How can a small protein hold on to a surface made of an exposed β-strand and loops rich in acidic residues? A strand offers backbone hydrogen bonds, carboxylates need water or a polar partner, and the aromatic rings and glycines among them offer patches to cover. A binder has to reconcile these demands. The target here is peptide deformylase from Bacillota, an enzyme that removes the formyl group from newly made proteins, and the binder is a 68-residue miniprotein.

Target sequence: MAVRPVVLEGEPVLRAVADPVAKNEFNAELFKLLDDMADTMYDYHGIGLAAPQVGISKRVIVVDYGDEYGGLIEMINPVITEKSGSVVDVEGCLSIPGLRGHVERFDKLTIQFQQRDGHTYEMKPEGYFARVFQHEIDHLDGILYTDKAIDTFPVDESEQIPEDEQ

Starting binder: RRRDYREIDVSSLDELSPEFRRIVRRLLAEADKVIRRLDDDGRPAEAGVPVRLRGEPYVVVLPAEALR

The predicted pose of the binder on its target:
Amino acid sequence: MAVRPVVLEGEPVLRAVADPVAKNEFNAELFKLLDDMADTMYDYHGIGLAAPQVGISKRVIVVDYGDEYGGLIEMINPVITEKSGSVVDVEGCLSIPGLRGHVERFDKLTIQFQQRDGHTYEMKPEGYFARVFQHEIDHLDGILYTDKAIDTFPVDESEQIPEDEQ
Amino acid sequence: RRRDYREIDVSSLDELSPEFRRIVRRLLAEADKVIRRLDDDGRPAEAGVPVRLRGEPYVVVLPAEALR
Repeated sequence: MAVRPVVLEGEPVLRAVADPVAKNEFNAELFKLLDDMADTMYDYHGIGLAAPQVGISKRVIVVDYGDEYGGLIEMINPVITEKSGSVVDVEGCLSIPGLRGHVERFDKLTIQFQQRDGHTYEMKPEGYFARVFQHEIDHLDGILYTDKAIDTFPVDESEQIPEDEQ
Repeated sequence: RRRDYREIDVSSLDELSPEFRRIVRRLLAEADKVIRRLDDDGRPAEAGVPVRLRGEPYVVVLPAEALR
């Protein structure tokens, strides 16, 4: 398991539409990617990470919003099937250091996804938890939060807020 | 990773202590923390409910019949 370098805004992989993970790709290479993504997210003190942020154009994300929210959640081929409500809140991105912005997101989602065991799962996150998933899934489509932000503002590097850096 | 959850597999809510049962029932009603495995027909087959009780982390795993 290893920390991978997080790619920064300007790198082409962050603007590509990531490829789905095929059934024959549920293998050791994918499992190592998932392990490395979790290690990378934790090392950078993030609460979410998408595979394009480590240079891999595959539809894979990891999120850990805390033990009360199930800890580490791995999602392969995630799809939002329902969405409702609207909330404006602050986001940051590990690929855009030193910046935050206000972004309008859906308040409630239904997400279907696979995990490494190949089974299909569903969850219905709300609030900031739902915001984290929307942020990470956008990365799979080459979308950065700054594309959607109402405003952006610089931050003091000493004011790290883990829940804002996905 | 940094996961030390204790998994509790039950066939129904009645197998849980009253305190656990109350918390799990409330979390199931709130929905936002539950991950459901889907069967081949796209219907829930199993649910995992993360719970912290007296500072200890658990995941309570319930079968589909307990979700009705």

All structures and effects on binding described here are computed judgments of a modelled interface, and none is a measurement.

In the starting model, the binder's second strand lies along the target's strand, with backbone hydrogen bonds from binder R36 to target E122 and from binder L38 to target T120. Binder K33, P50 and R52 meet the target loop running from D67 to G70. Mutations are always in the binder, and each variant is built on and compared with the baseline, the best design so far.

What does R1H+R52G do? R1, at the binder's loose N-terminus, only grazes the target's M1, D39 and Y42, while R52, on the third strand, forms a salt bridge with target D67.

Prediction: Binding is greatly impaired, and the model cannot place the binder reliably. Glycine gives up the salt bridge and tends to destabilize strands, but two arginines go at once, so neither loss can be singled out.

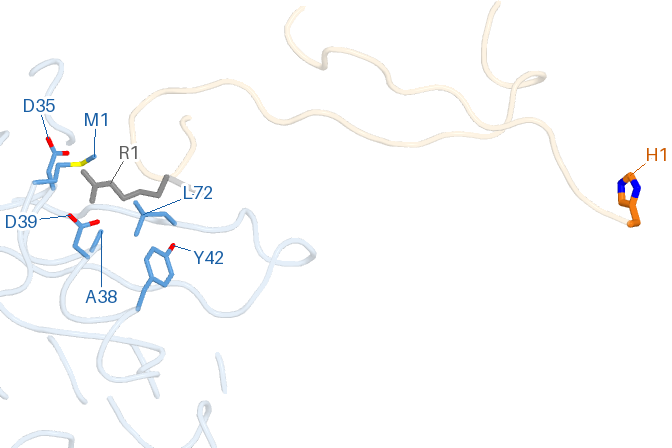
R1H near target M1, D39 and Y42, with the variant laid onto the earlier pose, the old side chain in gray, the new one in orange and target residues in blue. Only one of the repeated predictions is pictured each time, with dashes for its possible hydrogen bonds; a bond that most other predictions lack is treated as absent in the text.

How about R1Q+L38N? R1 has only its faint contacts, whereas L38 rests against the target's Q112, T120 and E122 in addition to making its backbone bond.

Prediction: The calculation strongly disfavors the pair and finds no dependable binding arrangement. Asparagine is polar and a poor strand former, which makes it a plausible cause, though the glutamine may contribute.

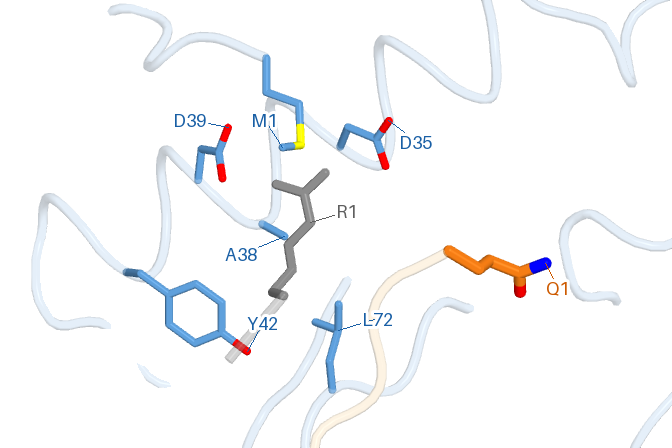
R1Q near target M1, D39 and Y42, with the variant superimposed on the earlier pose.

What happens with L38I alone? The leucine that lies across target Q112, T120 and E122 becomes its isomer, branched one carbon closer to the backbone.

Prediction: Modelled affinity falls sharply, and the binder's position becomes uncertain. Size and hydrophobicity hardly change, so exact shape may matter here, but there are no trustworthy contacts to show how.

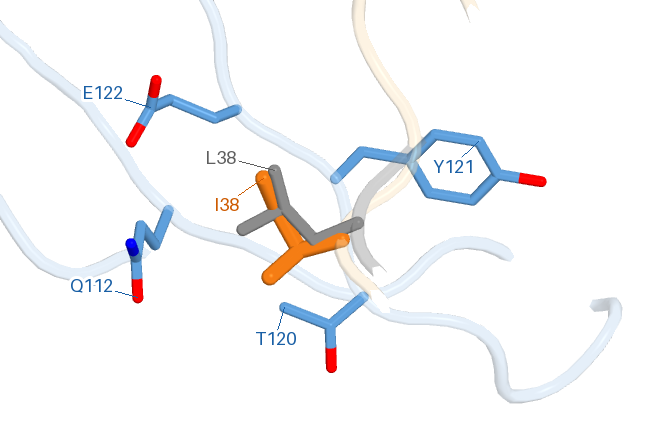
L38I beside target Q112, T120, Y121 and E122.

Next door, how does R37Y fare? This arginine on the pairing strand leans against the target's H119 and Y121.

Prediction: The variant underperforms badly in silico, with no well-defined complex. Arginine can lay its long, flexible chain and flat charged tip along aromatic rings, and a rigid tyrosine may be unable to follow the same path.

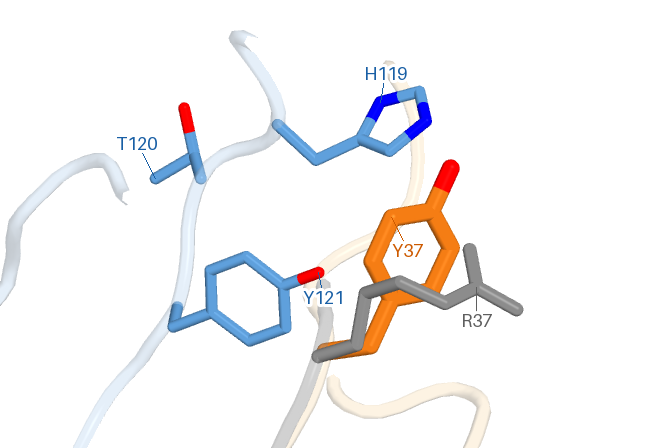
R37Y beside target H119, T120 and Y121.

What follows from A31K? The alanine sits in the loop leading into the pairing strand and just brushes the target's K124.

Prediction: Computed binding is essentially unchanged, and the baseline stays. The lysine also merely brushes K124, so it probably points into solvent, where its length and charge count for little.

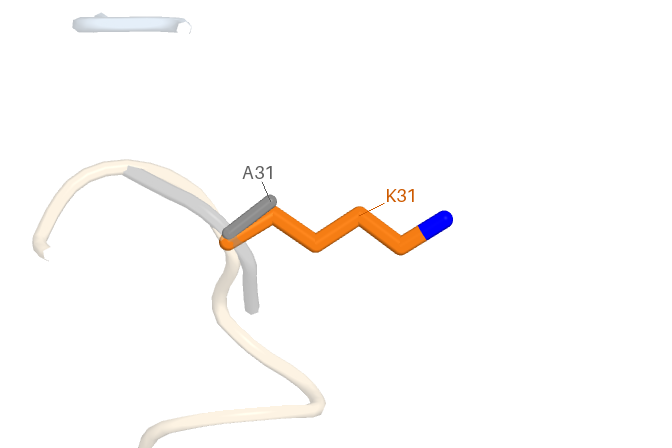
A31K, with no target residue close enough to be drawn.

What about Y5F+D32L? Y5, in the N-terminal loop, makes no lasting contact with the target. Loop residue D32 touches target P125 and E126, which puts two negative charges close together.

Prediction: The modelled interaction gets weaker, and the binder no longer docks convincingly. Removing a like-charge pairing is evidently not enough in this combination. Aspartate may help to shape its loop, but this variant cannot separate the two mutations.

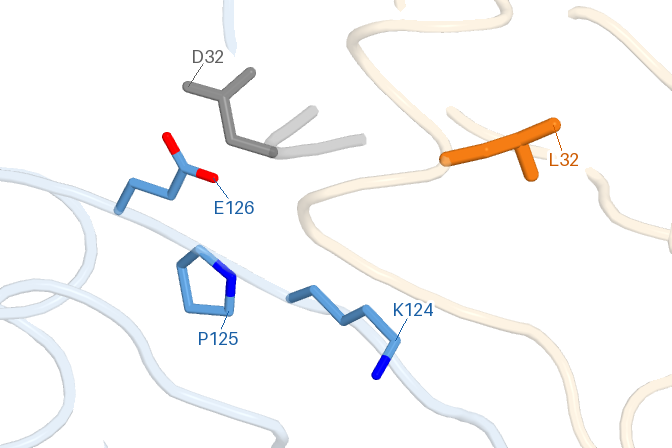
D32L near target K124, P125 and E126, with the variant laid onto the earlier pose.

How does R37S compare? Here the arginine against target H119 and Y121 gives way to a small polar residue.

Prediction: Binding is impaired in the calculation, and the placement is unreliable. Serine is probably too short to cover those rings. Together with the tyrosine result, this suggests that the site suits arginine's combination of reach, flexibility and charge.

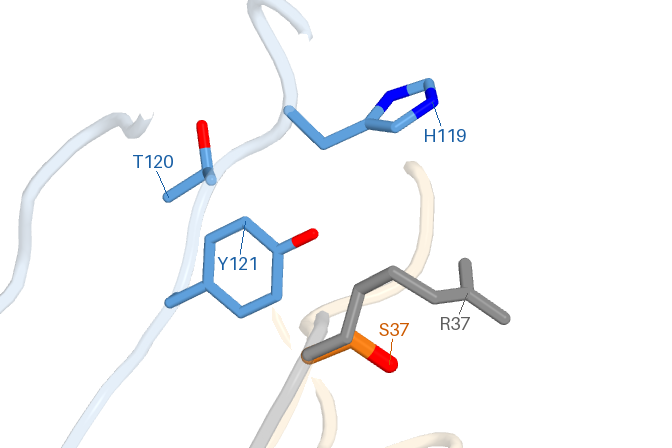
R37S beside target H119, T120 and Y121.

What is the effect of L38E? It puts a carboxylate where leucine meets the target's Q112, T120 and E122.

Prediction: The variant is heavily disfavored by the calculation, which settles on no credible complex. A likely reason is that glutamate gives up nonpolar contact while bringing a negative charge next to that of E122.

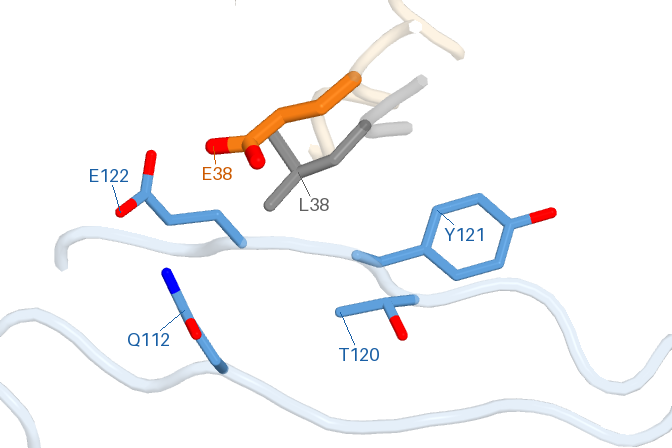
L38E beside target Q112, T120, Y121 and E122.

And V34F? This valine, at the start of the pairing strand, makes only glancing contact with target E122, M123 and K124.

Prediction: Computed affinity drops steeply, and the binding geometry is left unresolved. Such faint contacts do not explain the loss. The larger ring may disturb the binder's own packing or crowd the two strands.

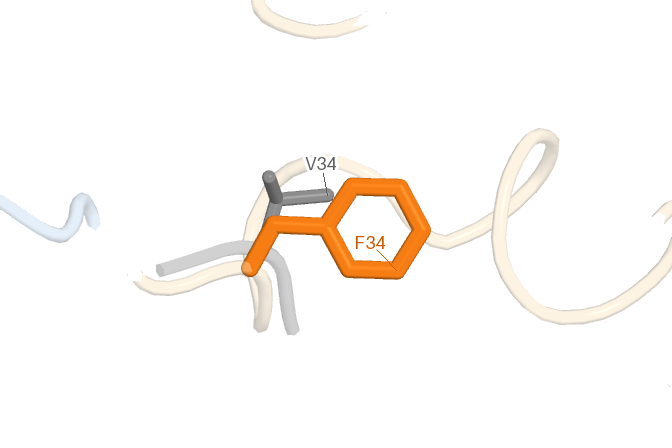
V34F, with no target residue near enough to be shown.

What does L38V bring? It sets a shorter nonpolar side chain in leucine's place over target Q112, T120 and E122.

Prediction: The modelled interaction is about as strong as before, so leucine is kept. Valine preserves the backbone bond to target T120 and touches T120 and Y121, while binder D32 loses contact with target E126. Valine branches at the same carbon as isoleucine, so branching alone cannot explain the isoleucine result.

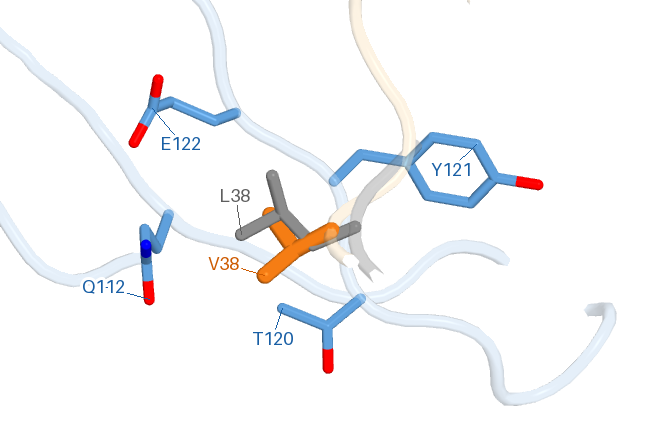
L38V beside target Q112, T120, Y121 and E122.

What happens with L38V+R52Y? The same substitution on the pairing strand is joined by a tyrosine in place of the arginine that bridges to target D67.

Prediction: This variant falls far below the baseline in silico and has no reliable docking position. Since L38V alone is neutral, suspicion falls on R52Y or on the combination. The ring may fit poorly against the acidic loop, and it cannot form the salt bridge.

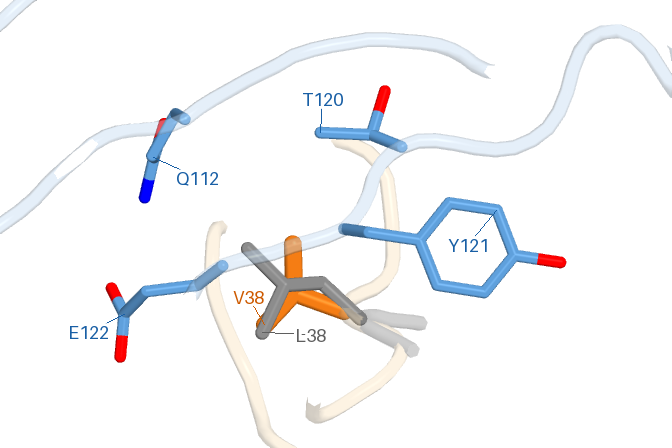
The L38V mutation of the double variant, beside target Q112, T120, Y121 and E122.

How does P50F fare? The proline lies in the binder's third strand and touches G70 in the target's loop.

Prediction: Computed affinity rises sharply, and P50F enters the baseline. The phenylalanine contacts both Y69 and G70 of the target. Elsewhere, binder D32 trades contact with target E126 for Y69, and binder I35 trades target I73 for F113. Glycine leaves backbone exposed for a flat ring to cover, which probably helps, and replacing proline also restores a backbone NH to the strand.

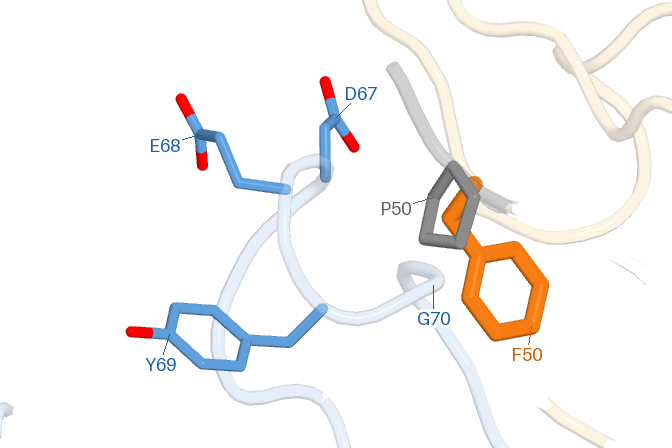
P50F beside target D67, E68, Y69 and G70.

On this baseline, what does D32V do? The aspartate now touches the target's Y69, P125 and F129, and its charge is still near E126.

Prediction: The calculation disfavors the valine. It lies against target E68 and G70 instead, and the interface rearranges. Binder R3 gains a salt bridge to target D67, binder K33 leaves target E68 and Y69 to hydrogen-bond with the G70 backbone, and binder I35 loses target F113. Aspartate may hold this loop in a better arrangement despite the nearby like charge.

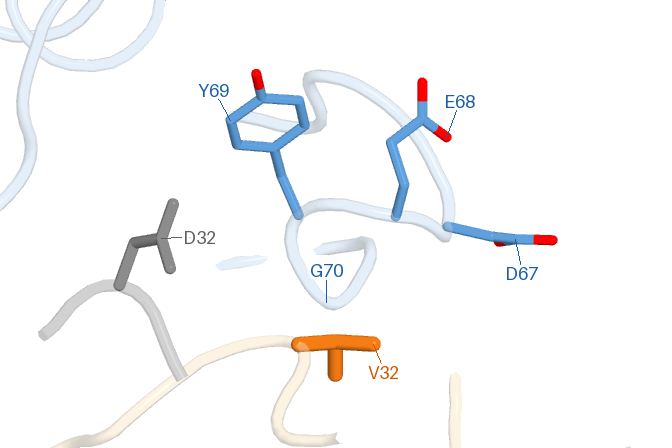
D32V near target D67, E68, Y69 and G70, with the old binder laid onto the new pose.

What about L38H? A polar ring replaces the leucine that covers target Q112, T120 and E122.

Prediction: The modelled interaction weakens. Histidine keeps those contacts and the backbone bond, and even adds a hydrogen bond to target E122, so the contacts alone do not account for the decline. The new bond may not repay the cost of drawing polar groups out of water.

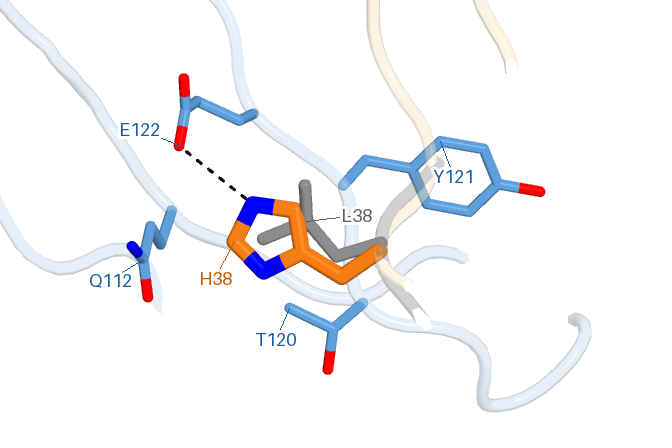
L38H beside target Q112, T120, Y121 and E122.

What does Y5F do by itself? It removes only the hydroxyl from a tyrosine that has no steady hold on the target.

Prediction: The mutation is predicted to improve binding and is carried forward. The ring now settles against target D67, G70 and G71, perhaps because it no longer has a hydroxyl to keep hydrated. This makes D32L the likelier cause of the earlier Y5F+D32L loss, although the baseline has changed since.

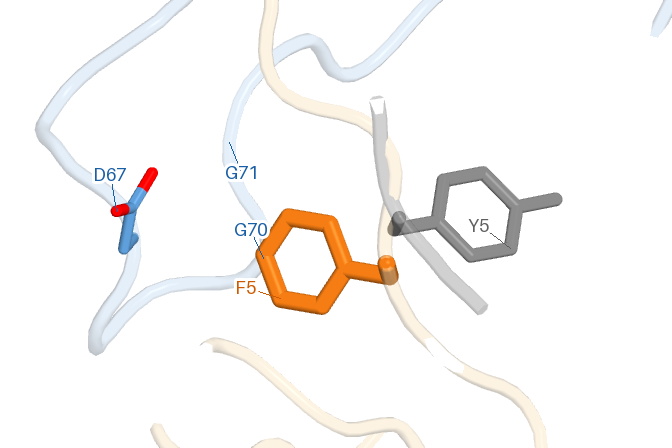
Y5F beside target D67, G70 and G71.

How does R1Y turn out? In the current model, the terminal arginine makes only fleeting contact with target Y42 and D64.

Prediction: The variant underperforms in silico. The tyrosine touches target Y121 and its backbone hydrogen-bonds to target Q115, while binder R2 leaves target Y42 and bonds to the G70 backbone. Binder R3 comes near the like charge of target R116, and binder P57 loses target D67. The tail seems to be drawn into a less favorable position, and losing a positive charge near an acidic surface may add to the cost.

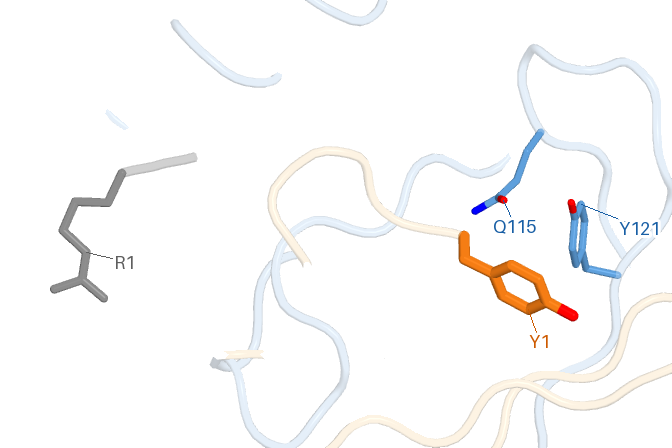
R1Y near target Q115 and Y121, with the old binder superimposed on the new pose.

What comes of A31G+R52V? A31 skims target K124 and E126, and R52 now lies against target E68, without its original salt bridge to D67.

Prediction: The pair is favored by the calculation and becomes the baseline. V52 contacts target D67 and E68, while G31 only skims K124. Binder D32 returns to target E126 and leaves Y69 and F129. Valine suits a strand and glycine may let the loop relax, but neither mutation is tested alone, so the credit cannot be divided.

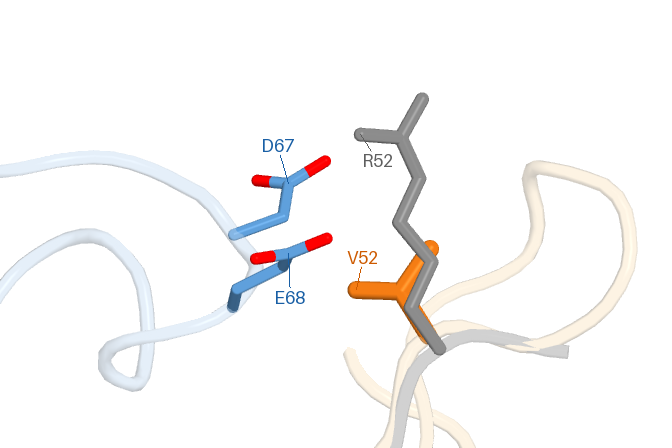
R52V beside target D67 and E68.

The best design overall carries Y5F+A31G+P50F+R52V. Its interface is modelled with confidence, and its predicted binding is far better than that of the starting binder.

Final binder: RRRDFREIDVSSLDELSPEFRRIVRRLLAEGDKVIRRLDDDGRPAEAGVFVVLRGEPYVVVLPAEALR

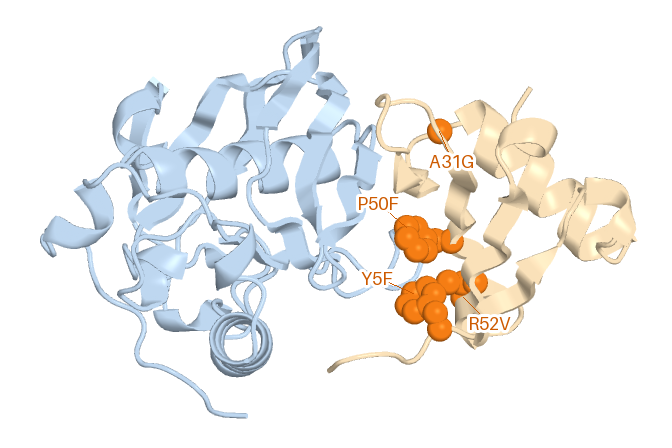
The whole final complex, with the target in pale blue, the binder in pale orange and the side chains that differ from the start as orange spheres.

What, then, does this target want? The predictions favor a binder strand paired with the target's, through backbone bonds from positions 36 and 38 to target E122 and T120. Along that strand they favor retaining nonpolar I35 against target F113, Y121 and M123, arginine at 37 over target H119 and Y121, and leucine at 38, where valine is tolerated. Isoleucine, glutamate and histidine at 38, tyrosine or serine at 37, and phenylalanine at 34 are all disfavored.

At the target's D67 to G71 loop, the predictions favor phenylalanines at binder positions 50 and 5 to cover the glycines and their neighbors, with a compact valine at 52 when accompanied by glycine at 31. The final model keeps binder K33 against target E68 and Y69, and uses binder R2 and R3 for salt bridges to target D35 and D67. The calculations argue against tyrosine at position 1, probably against it at 52, and against replacing binder D32 with a nonpolar residue merely to relieve its apparent repulsion with target E126.